# Mutating a minibinder against FabZ

The binder covered a surface of FabZ that ran from a stretch of loops, across a largely nonpolar piece of helix, to a neighboring strand. FabZ, or 3-hydroxyacyl-[acyl-carrier-protein] dehydratase, is an enzyme of bacterial fatty acid synthesis. All structures and binding outcomes described here were computed, and none was measured.

Target sequence: MDVQLPIEAKDIQKLIPHRYPFLQLDRITAFEPMKTLTAIKNVSINEPQFQGHFPDLPVMPGVLIIEAMAQACGTLAILSEGGRKENEFFFFAGIDEARFKRQVIPGDQLVFEVELLTSRRGIGKFNAVAKVDGQVAVEAIIMCAKRVV

Starting binder, 63 residues: GNEEAKERLAEASKEIGKRYLSPGFPEAFKNMSFRTLFELFKPLLARYPEYRELVEEVEKALQ

The two are predicted to dock like this:
């Protein structure tokens, strides 16, 4: 099955249900079915997580980087299944081995590289890495679960 | 004590997380250490006036 790359934000919305302001992925740039996916997010100063006057240094929260990594994992799973099915609900099921290695700030581009490790009974386990300028910023093992409503 | 601060941090993280995170996040984070949970949420919590005292208190506890 041929996937046209890159997948732009408007078409990511056909794959996962996230919408403004929850959708974190701007573009999918690489995909290997049942194996790997690469996605990007540009971090901009006007995003809602940077609200307020204090502290002076805006830092992308690690929890939102993890959320974006989970969205990339879900996208890998959905694309590998040939697209999203009606009434499928996809959710964050667990995180292991989370490590934060550098701060991420406005002006950075996050590159998410996710790899499917196992898939069993609607639960996928993924290795996930977020990079800036080729350097790892966050890594984690992420579990996502699929449910039909 | 640490247990009170841990409970307060968990509740604050749930409240703020509802604004930003996918459903299921409370279950996904339930087994995180106090330090890891704080590191995940601190930059987000620190931007809201109602959580600044909590952030300062937890930072002192982790020093």
């Amino acid at each position: 099955m041929d996937v046209q790359l890159p997948i732009e934000a408007k078409d990511i919305q056909k794959l996962i249900p996230h919408r403004y302001p929850f959708l974190q992925l701007d573009r999918i740039t690489a995909f290997e079915p049942m194996k790997t996916l690469t996605a990007i997010k540009n971090v901009s100063i006007n995003e809602p997580q940077f609200q307020g006057h204090f502290p002076d240094l805006p830092v992308m929260p690690g929890v939102l980087i993890i959320e974006a990594m989970a969205q990339a994992c879900g996208t890998l799973a959905i694309l590998s299944e040939g697209g999203r099915k009606e009434n499928e609900f996809f959710f964050f099921a667990g995180i292991d081995e989370a490590r934060f290695k550098r701060q991420v700030i406005p002006g950075d581009q996050l590159v998410f590289e996710v790899e499917l490790l196992t898939s069993r009974r609607g639960i996928g386990k993924f290795n996930a890495v977020a990079k800036v300028d080729g350097q790892v910023a966050v890594e984690a093992i992420i579990m996502c679960a699929k449910r039909v409503v | 004590g640490n247990e009170e601060a841990k409970e307060r941090l968990a509740e604050a993280s749930k409240e703020i997380g509802k604004r930003y995170l996918s459903p299921g996040f409370p279950e996904a984070f339930k087994n995180m250490s106090f330090r890891t949970l704080f590191e995940l949420f601190k930059p987000l919590l620190a931007r809201y006036p109602e959580y600044r005292e909590l952030v300062e208190e937890v930072e002192k506890a982790l020093q």

In the starting model, the binder's third helix lay along the target's loop residues Q49 to P61 and reached target V63 in the helix. The binder's second helix faced target F92 and I95, while binder S22, in a loop, hydrogen-bonded to target H18 and E67. Each mutant carried one mutation in the binder and was compared with the template, meaning the best design up to that point.

## Mutant 1: A28S

Upon the A28S mutation, the complex with the target was predicted to form less readily. Binder A28, in the second helix, had rested against target F92 and G94, and the serine mutant could not be placed with confidence. A hydroxyl may have been a poor fit for a spot where a methyl group met an aromatic ring. The starting design remained the template.

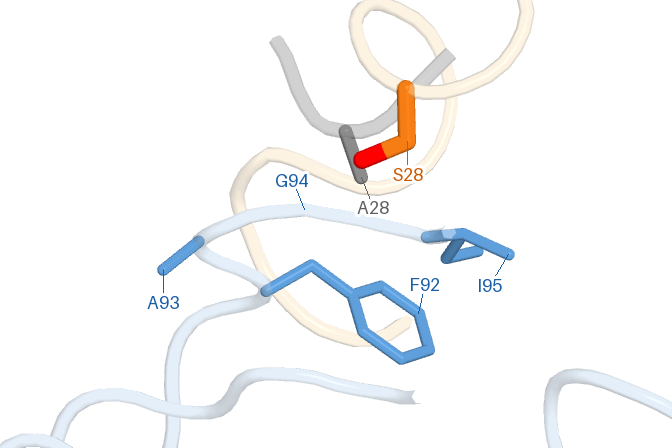
A28S near target F92, G94 and I95, with the old side chain in gray, the new one in orange and target residues in blue. Dashes in these pictures mark polar contacts in a single prediction; only those that persist from model to model count as bonds in the text.

## Mutant 2: R47D

With R47D, modelled binding to the target dropped. Binder R47, in the third helix, had lain against target F50, Q51 and P55 and hydrogen-bonded to the backbone of those residues and G52. Arginine has the length and the donor groups to reach backbone carbonyls in a loop. Aspartate is short, negative and unable to donate such bonds, which probably explained why no reliable pose emerged. The mutation was dropped.

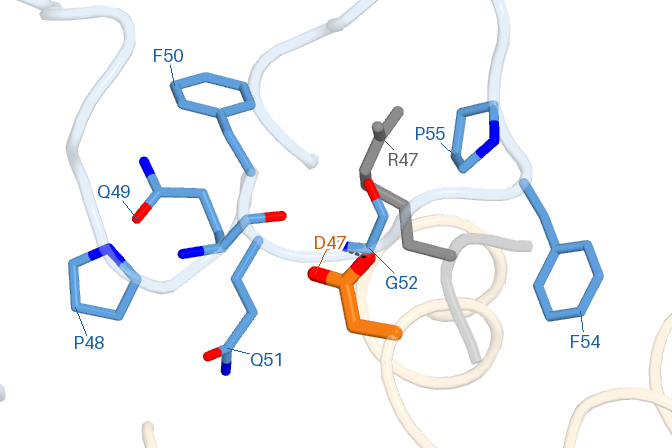
R47D beside target F50, Q51, G52 and P55.

## Mutant 3: F29W

Following F29W, the binder was predicted to bind more weakly. Binder F29, in the second helix, had bridged target V63, F92 and I95, a nonpolar patch spanning helix and strand. Tryptophan kept the aromatic character, but its placement on the target was uncertain. The larger indole may not have fitted the space that held a phenyl ring, and the template kept F29.

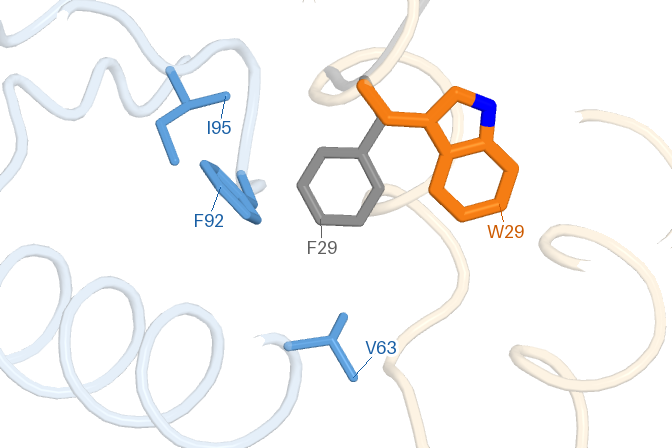
F29W with target V63, F92 and I95.

## Mutant 4: R47N

Where R47N was made, computed affinity slipped. Unlike aspartate, asparagine is neutral and can donate hydrogen bonds, yet it too gave no dependable pose to replace arginine's hold on the target loop around Q51. Negative charge alone therefore could not account for both losses, and arginine's reach or positive charge seemed to matter. R47 stayed.

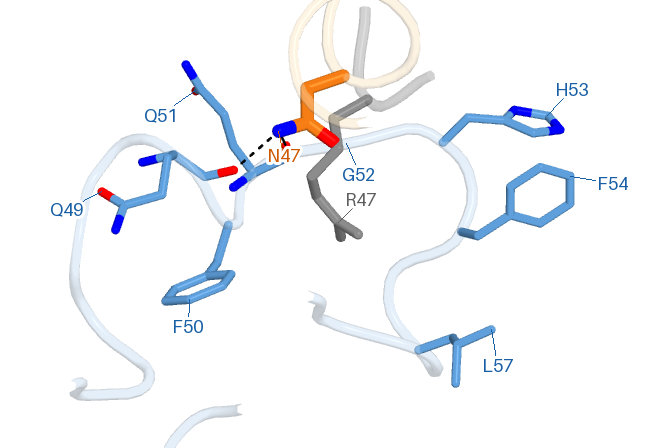
R47N beside target Q49 to F54 and L57.

## Mutant 5: F41L

Carrying F41L, the binder was greatly impaired in predicted binding relative to the template. Binder F41, in the third helix, had touched only target V63, and the leucine mutant had no well-defined position on the target. So modest a contact did not explain the size of the loss. The ring may also have supported the binder's own core, and it was retained.

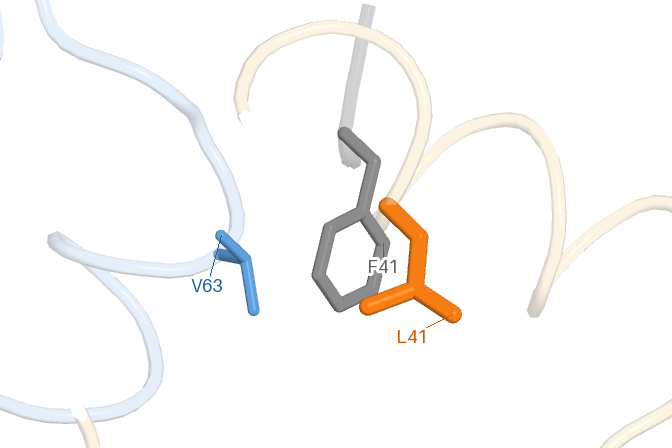
F41L next to target V63.

## Mutant 6: F41N

For F41N, the takeaway was that modelled binding deteriorated. A small polar amide replaced the ring that had met target V63, and again the complex could not be modelled confidently. The loss was milder than with leucine, so hydrophobicity alone did not order the results. Both suggested a need for phenylalanine's size or shape, and the template was unchanged.

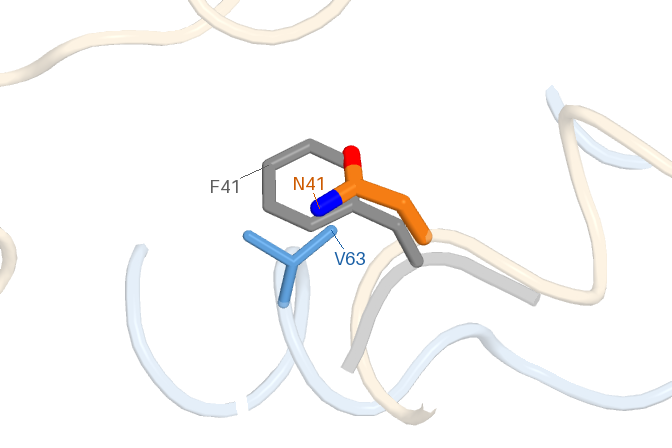
F41N near target V63, with the mutant laid onto the earlier design's pose.

## Mutant 7: P23A

Upon the P23A mutation, the complex was predicted to form far less readily. Binder P23, in the loop before the second helix, had only grazed target F91 and F92, yet alanine left the binding mode unresolved. Those faint contacts offered little explanation. Proline restricts the backbone, and it may have held the loop so that binder L21 and S22 faced the target. P23 was kept.

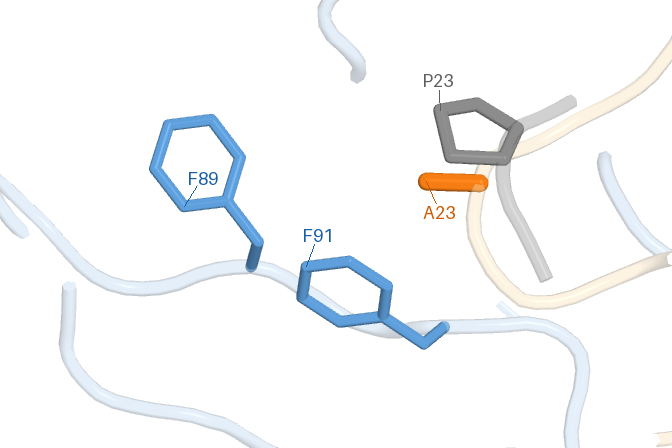
P23A near target F89 and F91.

## Mutant 8: L44M

With L44M, binding fell in the model. Binder L44, in the third helix, had nestled against target Q49 and P61, whereas the methionine mutant found no convincing pose. Methionine is also nonpolar, but it is unbranched and more flexible, so the site may have depended on leucine's compact shape. The mutation was set aside.

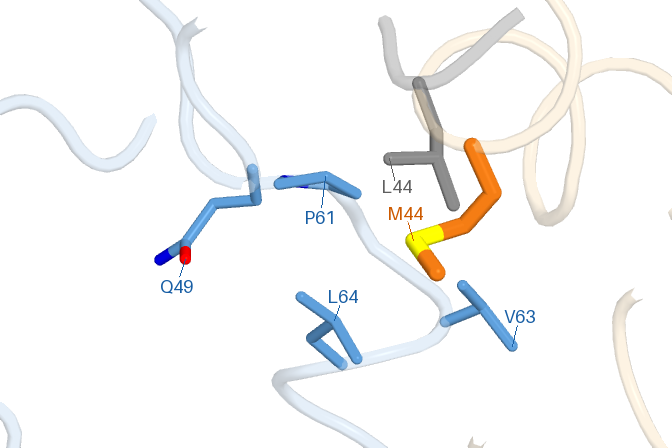
L44M among target Q49, P61, V63 and L64.

## Mutant 9: L40A

Following L40A, the binder was predicted to bind more strongly. Binder L40, in the third helix, had contacted target G62, V63, I66 and F100, with a backbone-to-backbone hydrogen bond to V63. Alanine gave up the contact with I66 but still touched V63 and F100, and its backbone now bonded to G62 as well as V63.

Elsewhere, binder A28 gained a backbone hydrogen bond with target I95, and binder E39 came against target F100. The smaller side chain probably let the binder settle closer, trading some nonpolar contact for backbone pairing. L40A became the template.

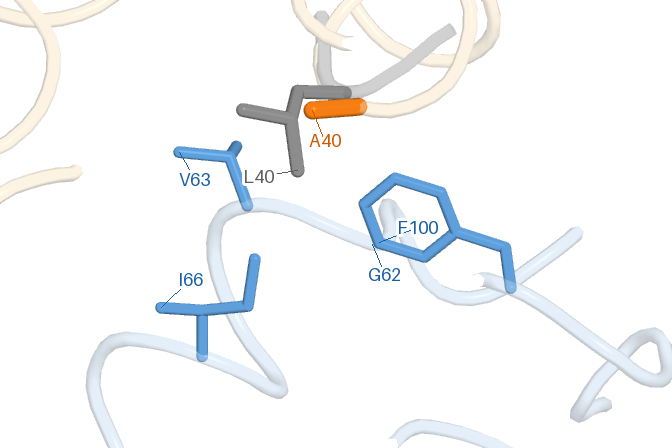
L40A with target G62, V63, I66 and F100.

## Mutant 10: A28S revisited

Where A28S was made on the new template, predicted affinity slipped. Binder A28 had been touching target F92 and I95 and sharing a backbone hydrogen bond with I95. Serine kept both neighbors and bonded to the backbone of F92, but the bond to I95 was gone. The new bond apparently did not repay that loss or the cost of burying a hydroxyl. Alanine had now been preferred in both backgrounds, and it stayed.

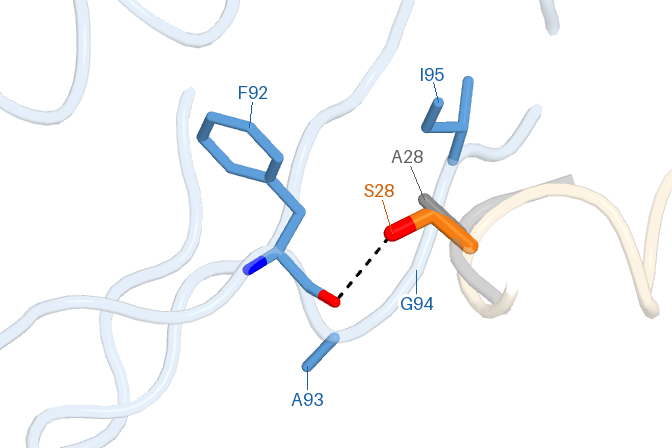
A28S beside target F92, A93, G94 and I95.

## Mutant 11: E39D

Carrying E39D, the binder was impaired in computed binding relative to the template. Binder E39, in the third helix, had leaned on target F100, while aspartate made no lasting contact with the target. Binder M32 and T36 picked up F100 and binder A40 touched target G62, but binder A28 lost its packing against target I95. Since the charge was the same, glutamate's extra methylene was the likely advantage. E39 was retained.

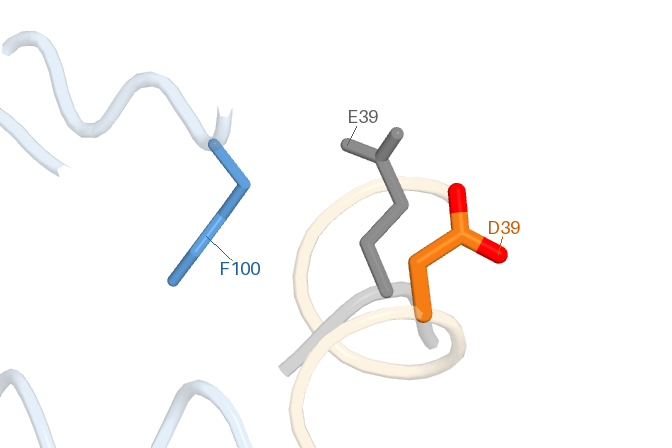
E39D next to target F100.

## Mutant 12: L21I

For L21I, the takeaway was that predicted binding deteriorated sharply. Binder L21, in the loop after the first helix, had sat against target V63 and E67, and the isoleucine mutant could not be positioned reliably. The two side chains are isomers, which pointed to shape as the cause. Branching next to the backbone may have crowded the target helix or strained the binder's loop. The template kept leucine.

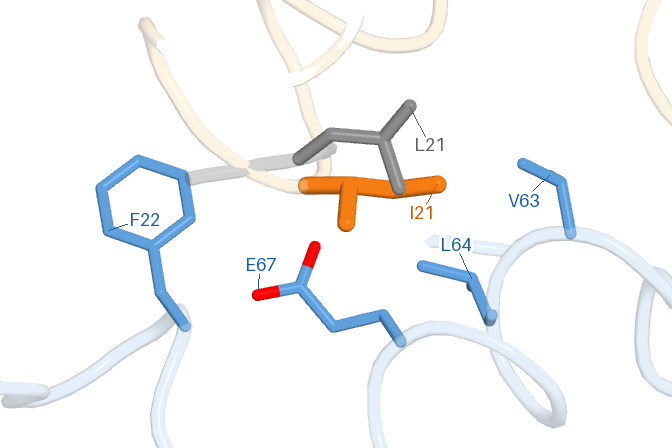
L21I near target F22, V63, L64 and E67, with the mutant laid onto the earlier design's pose.

## Mutant 13: P43D

Upon the P43D mutation, the complex was predicted to form more readily. Binder P43, in the third helix, had lain against target V59 and P61. Aspartate touched the same residues and made no new hydrogen bond to the target, so the contacts did not explain the gain. Proline lacks the backbone NH used in helical hydrogen bonding, and replacing it may have steadied the helix. P43D joined L40A in the template.

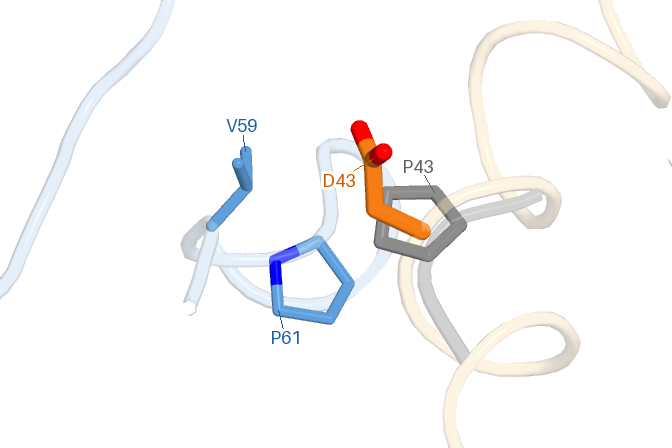
P43D beside target V59 and P61.

## Mutant 14: L44Q

With L44Q, modelled binding dropped steeply. Binder L44 had still been seated against target Q49 and P61, and glutamine yielded no trustworthy pose. Like methionine it lacked leucine's branched nonpolar end, and it also brought a polar amide that would be costly to bury. That could account for the larger loss, although the two mutants came from different templates. L44 stayed.

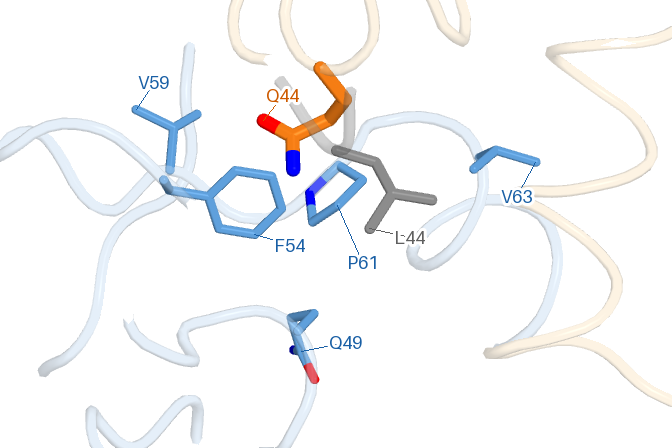
L44Q among target Q49, F54, V59, P61 and V63.

## Mutant 15: F25M

Following F25M, the binder was predicted to bind more tightly. In the template, binder F25 in the second helix had contacted target I66, E67, F92 and I95. Methionine kept all of these except I95. Binder F29 gained contact with target F100, while binder S22 lost its hydrogen bond to target H18. A slimmer, flexible side chain may have fitted better between the target's helix and strand, letting F29 reach further. F25M was added to the template.

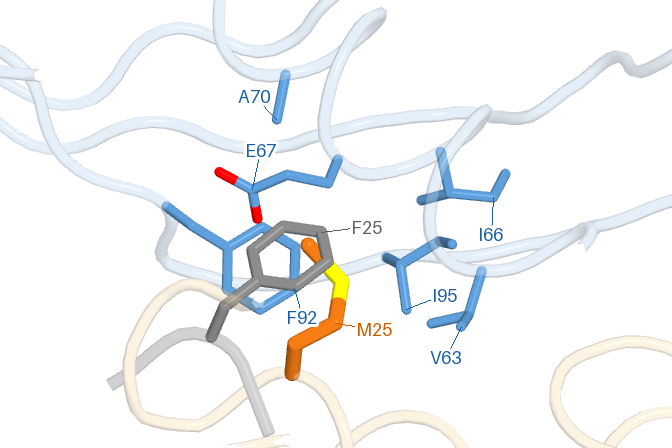
F25M with target I66, E67, F92 and I95.

## Mutant 16: R47I

Where R47I was made, computed affinity fell a long way. Binder R47 had been lying against target F50, Q51 and P55 and bonding to the backbone of Q51, G52, F54 and P55. Isoleucine, whose side chain cannot form hydrogen bonds, touched only target Q49.

Binder A28 regained target I95, but binder F29, A46 and Y48 lost their packing against target F100, P55 and Q51, respectively. Together with the aspartate and asparagine mutants, this suggested that a long hydrogen-bond donor anchored this end of the interface. The mutation was discarded.

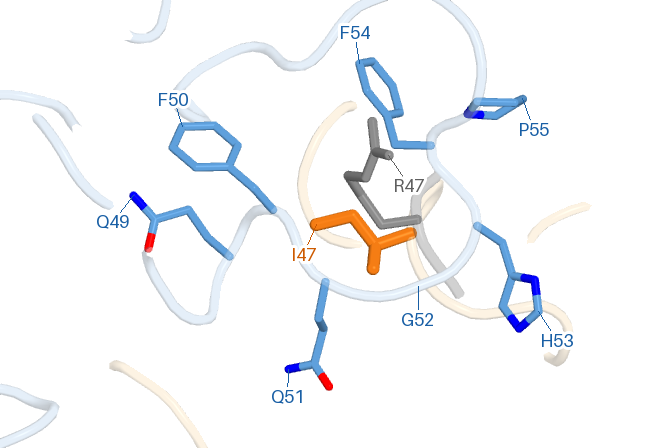
R47I beside target Q49 to P55.

## The final design

The best design overall carried F25M, L40A and P43D. Its predicted binding was far better than that of the starting design, and its interface was modelled with confidence.

Final sequence: GNEEAKERLAEASKEIGKRYLSPGMPEAFKNMSFRTLFEAFKDLLARYPEYRELVEEVEKALQ

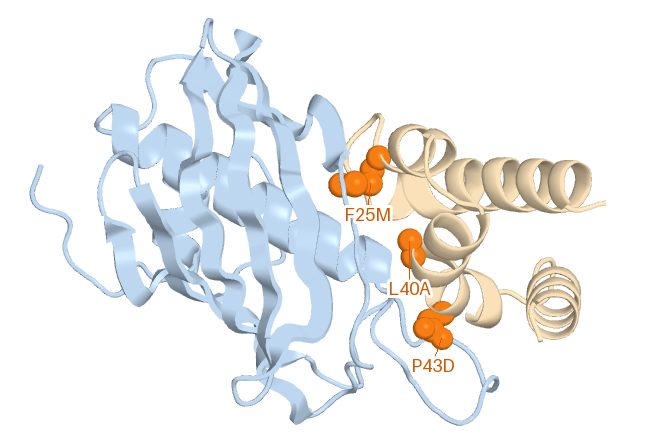
The final complex, with the target in pale blue, the binder in pale orange and the side chains at F25M, L40A and P43D as orange spheres.

## What FabZ wanted from a binder

At the target loop from F50 to P55, the predictions favored arginine at binder position 47, bonding to the backbone, over shorter acidic, amide or nonpolar side chains. Around target V63 and P61, they favored particular nonpolar shapes: leucine at binder positions 21 and 44, and phenylalanine at 29 and 41. Even conservative swaps at these positions weakened predicted binding. Binder Y20, S22 and Y48 also contacted the target in the final model but were never varied.

Near the target's helix and strand, the predictions favored less bulk: alanine at binder position 40, whose backbone paired with target G62 and V63, and methionine at 25. They also preferred alanine to serine at 28, against target F92, and glutamate to aspartate at 39, against target F100. Proline was favored in the binder's loop at 23, but aspartate did better than proline in the helix at 43. The changes to avoid, by these predictions, were shortening the arginine, reshaping or adding polarity to the nonpolar contacts, and removing the loop proline.